Side-chain replacements in an antibody Fv modelled against a dodder peptidase

The target, a peptidase C1A papain C-terminal domain-containing protein from Cuscuta epithymum, had the sequence: MHDAGSCWAFSAVAAVETLLWLKINHRLVNLSEQVILNCGVAFSSSGCTGDQFSVAFDVVQQIGIPSDEFFPYLGGSKGSCDLKTIAAVGYKIGGYTEIQGSPRERAVLDVVRNQPVSVSINGGTHNFQHYKGDIFDDPSCSASPEDQNHGVTIVGFGTSNNGKKYWKVKNSWGKTWGEDGYMRIARDQGRCGIATEAYYPNGPI

The starting antibody Fv had the sequence: VH: EVQLLESGGDLIQPGGSLRLSCAASGVTIVRKEMSWVRQAPGKGLEWVSIIDYGGSTYYADSVKGRFTISRDNSKNTLYLQMHSLRAEDTAVYYCARPYASAKNRVWGKGTTVTVSS VL: DIVMTQSPSFLSASVGDRVTITCRASQGLDMAVAWYQQKPGKAPKLLIQAMLFLASGVPSRFSGSGSGTEFTLTISSLQPEDFATYYCQQTYSYRTTFGQGTKVEIK

The site included a short helix (Val41 to Phe43), the serine-rich loop after it (Ser44 to Ser46) and the acidic residues Asp51, Asp58, Glu98 and Glu197. Binder residues are prefixed H: or L: for the heavy or light chain and numbered sequentially along each, while target residues have no prefix. Binding was never measured, and all structures and outcomes were computed. Each step modified the best design so far, called the current lead.

Were the starting design to take on H:G26Y and H:V30T, the predicted result would be essentially no change in binding. H:Tyr26 only grazed Gln100, as the glycine had, and H:Thr30 rested on Pro145 like the similarly shaped valine. Neither replacement was kept.

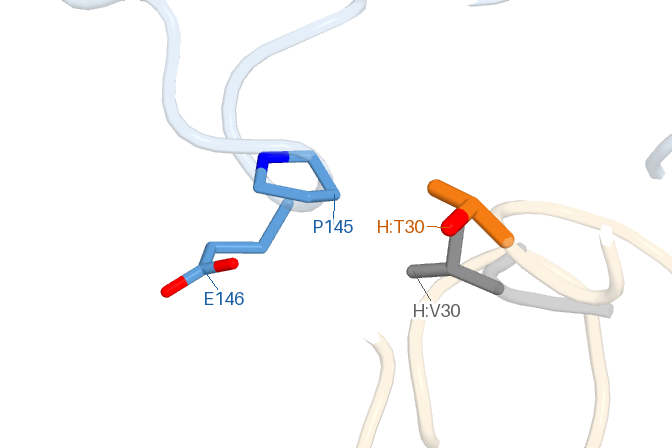
H:V30T near Pro145 and Glu146, with the old side chain gray, the new one orange and target residues blue. The close-ups each come from a single predicted structure, whose polar contacts are dashed; the discussion ignores those that don't recur across predictions.

The variant with H:R31Y and L:A50L was set against the current lead, and its predicted binding was far inferior. H:Arg31 had hydrogen-bonded to the Gln148 backbone, and L:Ala50 had lain against Ala42 and Phe43. The variant could not be placed reliably, so lost arginine contacts and crowding by leucine both remained possible causes.

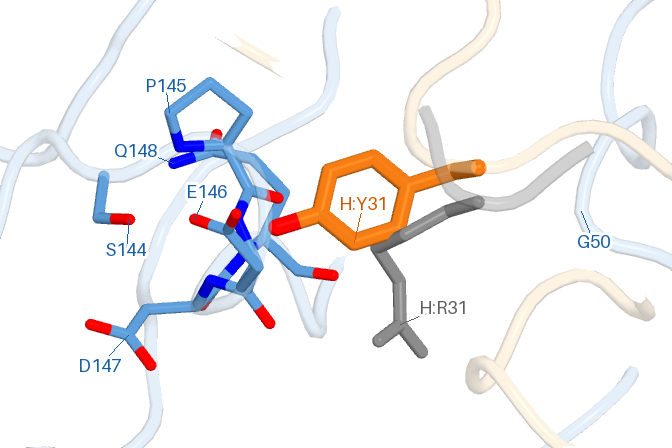
H:R31Y laid onto the earlier design's pose, near Pro145, Glu146 and Gln148.

The H:Y99H variant was predicted to engage the target more strongly than the current lead did. In CDR-H3, the tyrosine had packed against Ser44 and Ser45. Histidine did likewise, but also reached Phe43 and hydrogen-bonded to Ser45, while H:Arg31 gained a salt bridge to Glu197. The smaller polar ring probably suited the serine loop better, and this variant became the lead.

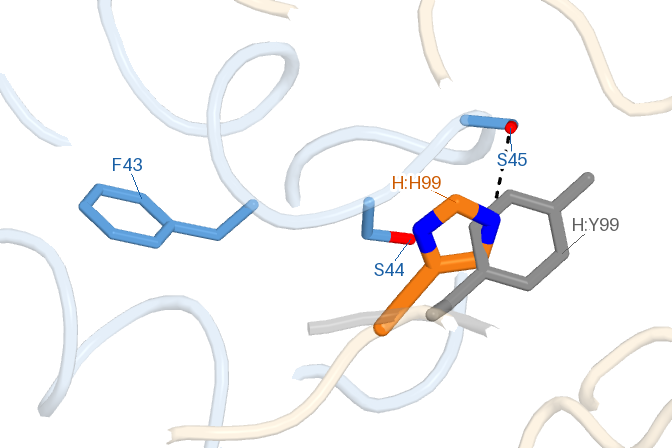
H:Y99H beside Phe43, Ser44 and Ser45.

Introduced into the current lead, H:E33D and H:H99S produced no net change in modelled binding. H:Ser99 gave up the Phe43 contact and the hydrogen bond to Ser45, while the shorter acid at H:33 exchanged bonds to Ser44 and Ser46 for one to Ser45. One change may have offset the other, and the lead stood.

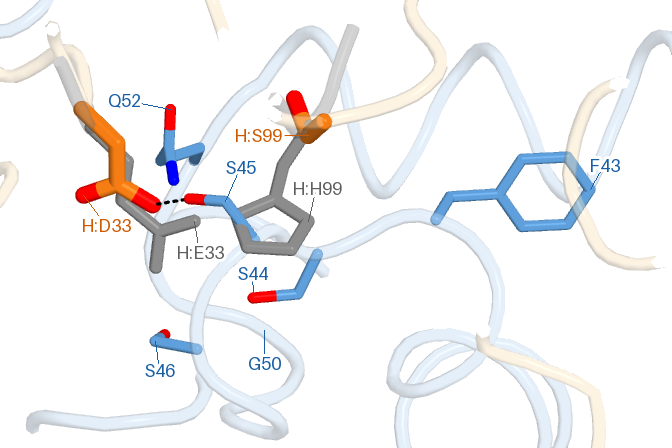
H:H99S and H:E33D beside Phe43 and Ser44 to Ser46.

With H:R31N, the predicted result was a loss of binding. The CDR-H1 arginine had touched Trp8, bonded to the Gln148 backbone and paired with Glu197, whereas the short, neutral asparagine bonded only to the Pro145 backbone. The pose shifted, and H:Thr28 and H:Lys32 both lost Glu98. Length and positive charge here appeared to steady the whole loop.

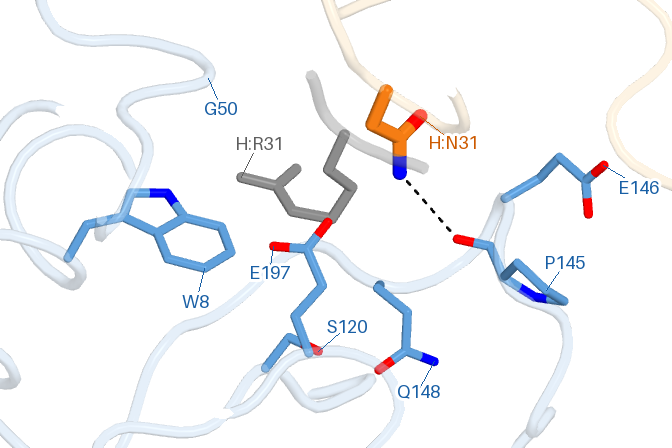
H:R31N among Trp8, Pro145, Gln148 and Glu197.

When H:S101V was compared with the current lead, its computed binding was inferior. The serine had hydrogen-bonded to Tyr96 and, through its backbone, to Asp58. Valine merely packed against Ser54 and Asp58, suggesting that a branched, nonpolar side chain suited this polar spot poorly.

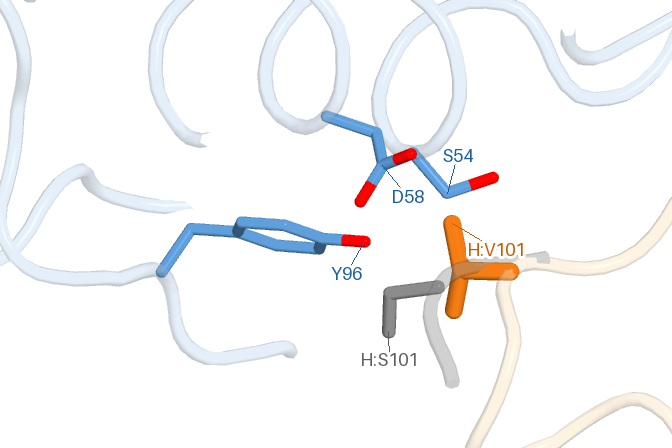
H:S101V near Ser54, Asp58 and Tyr96.

The variant with H:E33D and H:A102N was expected to engage the target more strongly than the current lead did, and both replacements were carried forward. The direct contacts did not explain the gain. H:Asp33 lacked the glutamate's bonds to the serine loop and only brushed Gln52, and H:Asn102 scarcely reached Gln62, where alanine had made no steady contact. Elsewhere, L:Tyr92 gained a backbone bond with Ser46 and H:Ser101 lost its bond to Tyr96.

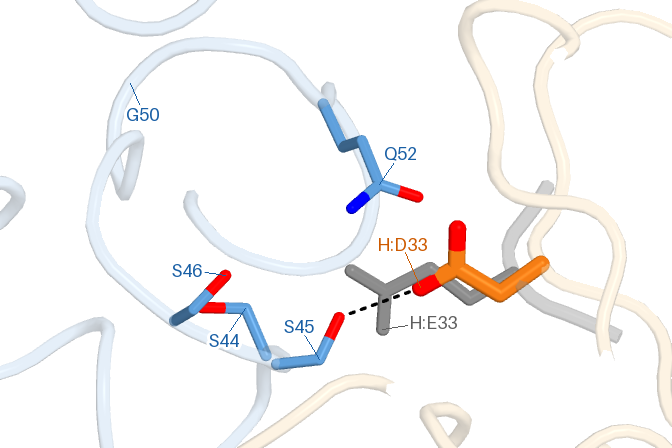
H:E33D near Ser44, Ser46 and Gln52.

Introduced together, H:R31I and H:Y53F produced a large loss in predicted binding. The arginine had paired with Glu197 and bonded to the Asp51 backbone, and H:Tyr53 had also hydrogen-bonded to Asp51. Neither nonpolar side chain could supply such bonds, although with no dependable pose the cause remained an inference.

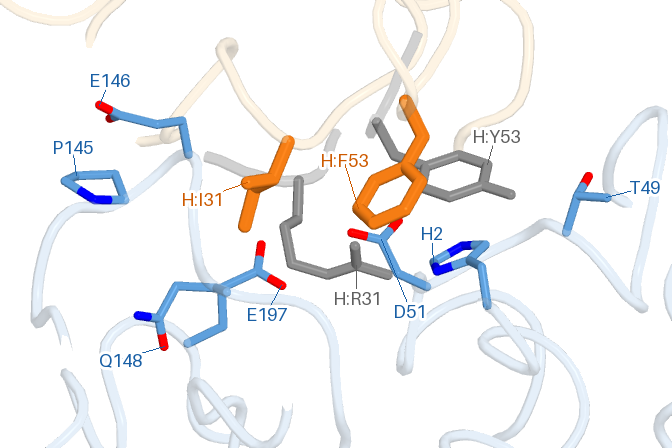
H:R31I and H:Y53F near Asp51, Gln148 and Glu197.

Were the lead to take on H:G54R and L:M31L, the modelled result would be an improvement in binding. In CDR-H2, glycine had made no steady contact, while arginine formed a salt bridge with Asp51. L:Leu31 preserved the methionine's packing on Ala42 and Leu83. The new charge pair was the likelier cause, though it was not tested alone, and both replacements entered the lead.

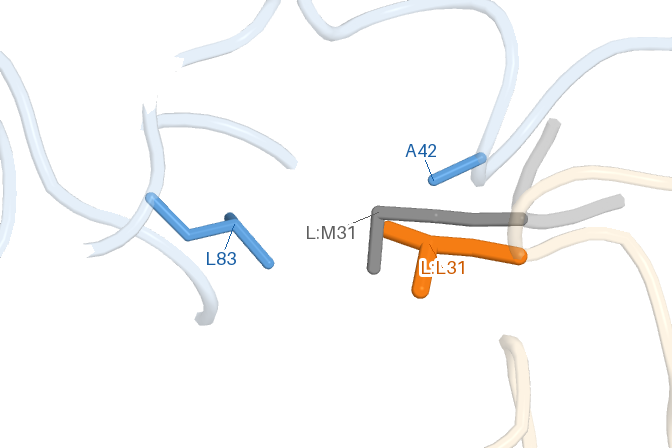
L:M31L against Ala42 and Leu83.

The L:S93P variant was set against the current lead, and its predicted binding was inferior. L:Ser93, in CDR-L3, had hydrogen-bonded to Ser45 through its backbone. Proline, which has no amide hydrogen and restricts the backbone, lost that bond and leaned on Ser46 instead. The salt bridge from H:Arg54 to Asp51 also disappeared.

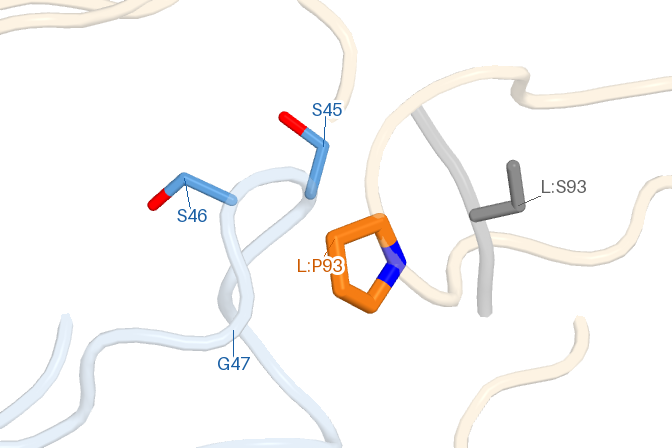
L:S93P beside Ser45, Ser46 and Gly47.

The variant with L:S93P and L:T96A engaged the target less strongly in the model than the current lead did. Proline again failed to bond to Ser45, alanine gave up the threonine's faint contact with it, and L:Thr91 lost its own backbone bond to that serine. The second replacement offered no rescue.

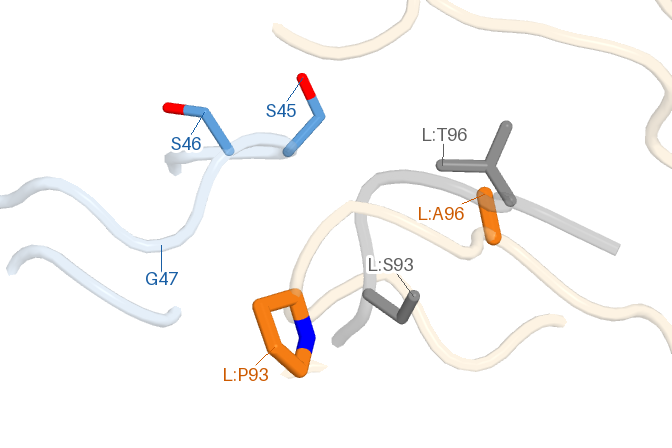
L:S93P and L:T96A near Ser45, Ser46 and Gly47.

Introduced into the current lead, L:M51A and L:S93P produced a loss in computed binding. Neither residue at L:51 made steady contact. Proline only skimmed Ser45 and Ser46, the pose moved, and H:Arg54 parted from Asp51, consistent with the proline being the main liability.

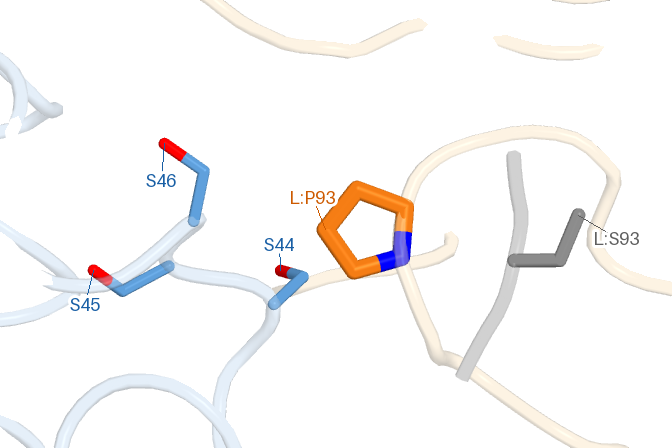
L:S93P near Ser44, Ser45 and Ser46.

With H:T28S and H:R31Y, the predicted result was a large loss of binding. H:Ser28 did not keep the threonine's hydrogen bond to Glu98. H:Tyr31 packed against Trp8, Gln148 and Asn149, but lacked the arginine's bonds to Glu197 and the Asp51 backbone. Aromatic bulk seemed no substitute for charge, although the serine may have shared the cost.

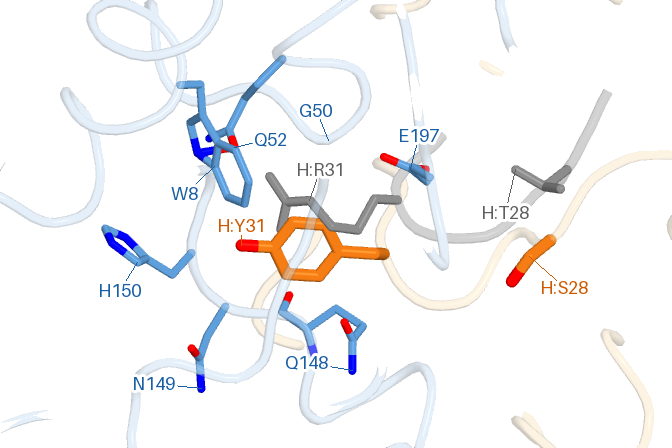
H:R31Y and H:T28S, with Trp8, Gln148, Asn149 and Glu197.

When the variant with H:M34L and L:A32K was compared with the current lead, its predicted binding was superior, and it became the lead. Neither residue at H:34 made steady contact. In CDR-L1, alanine had hardly reached Val41, but lysine packed against it and hydrogen-bonded to the backbones of Val41 and Ser44. Its amine probably suited the carbonyls exposed at the helix end, though an indirect effect of the leucine was not excluded.

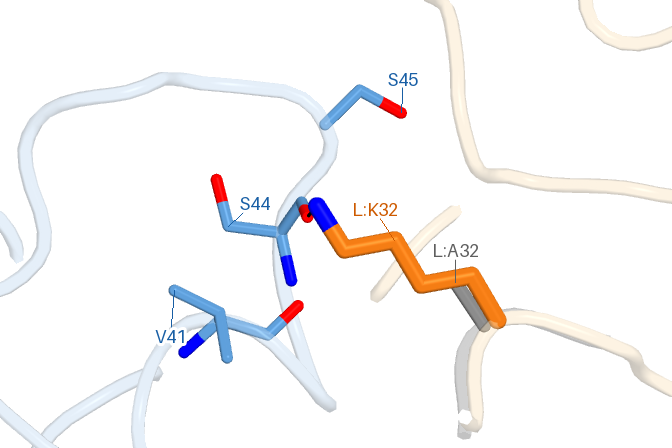
L:A32K beside Val41, Ser44 and Ser45.

In this new background, the L:S93P variant was predicted to engage the target less strongly than the current lead did. Packing on Ser46 and Gly47 took the place of the backbone bond to Ser45, and H:Thr28 lost its bonds to Glu98. The added lysine had apparently not made the Ser45 bond dispensable.

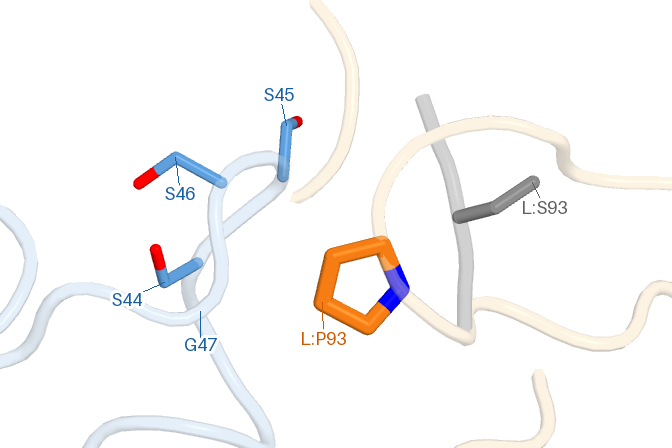
L:S93P beside Ser44 to Gly47.

Introduced into the same lead, L:S93P and L:T96A produced a loss in modelled binding. Proline rested on Ser46, and neither new residue retained contact with Ser45. H:Tyr53 also lost its hydrogen bond to Ser46, again suggesting that a disturbance in CDR-L3 spread to the heavy chain.

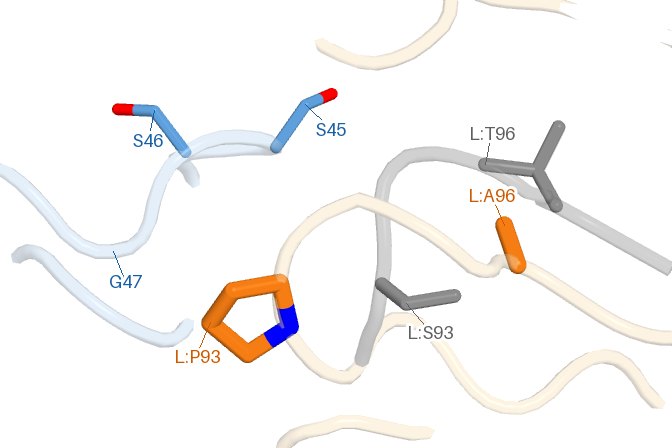
L:S93P and L:T96A beside Ser45, Ser46 and Gly47.

Were the lead to take on L:L31V and L:K32Y, the predicted result would be a large loss of binding. Valine still touched Ala42, as leucine had. Tyrosine packed against Val41 and Ser46 but made none of the lysine's backbone bonds, while H:Tyr53 lost Ser46 and L:Phe53 lost Phe43. Removal of the lysine was the more plausible cause, though it was not isolated.

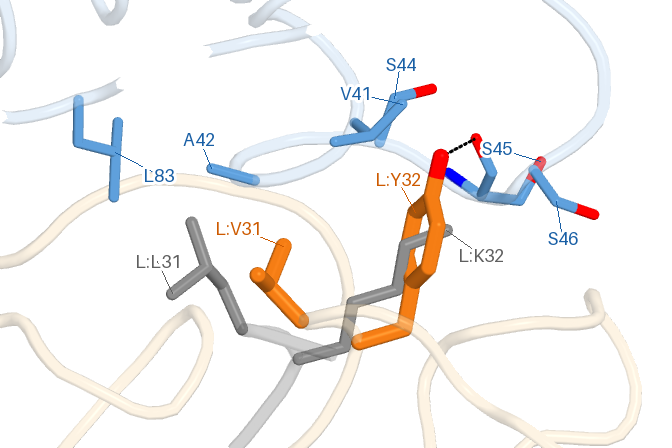
L:K32Y and L:L31V near Val41, Ala42, Ser44 and Ser46.

The best design carried H:E33D, H:M34L, H:G54R, H:Y99H, H:A102N, L:M31L and L:A32K. It was predicted to bind far better than the starting Fv, through a confidently modelled interface.

Its sequence was: VH: EVQLLESGGDLIQPGGSLRLSCAASGVTIVRKDLSWVRQAPGKGLEWVSIIDYRGSTYYADSVKGRFTISRDNSKNTLYLQMHSLRAEDTAVYYCARPHASNKNRVWGKGTTVTVSS VL: DIVMTQSPSFLSASVGDRVTITCRASQGLDLKVAWYQQKPGKAPKLLIQAMLFLASGVPSRFSGSGSGTEFTLTISSLQPEDFATYYCQQTYSYRTTFGQGTKVEIK

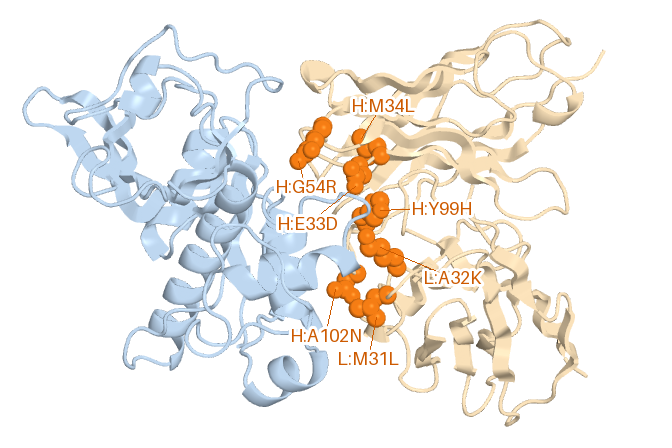
The final complex, with the target pale blue, the binder pale orange and side chains that differ from the start as orange spheres.

Overall, the predictions favored long, positively charged side chains facing the target's acids and exposed backbone. These were H:Arg31 near Trp8, Asp51 and Glu197, H:Lys32 at Glu98 and Glu197, H:Arg54 at Asp51, and L:Lys32 at Val41 and Ser44. They also favored hydrogen-bonding partners for the polar surface: H:His99 and the L:Thr91 and L:Ser93 backbones at Ser45, H:Tyr53 at Ser46 and Asp51, H:Thr28 at Glu98, and H:Ser101 at Asp58. Nonpolar packing came from L:Leu31, L:Ala50 and L:Phe53 around Ala42 and Phe43, and from H:Val30 on Pro145. The predictions argued against an uncharged residue at H:31, proline at L:93, valine at H:101 and, less certainly, tyrosine at L:32, all of which gave up polar bonds that this site appeared to reward.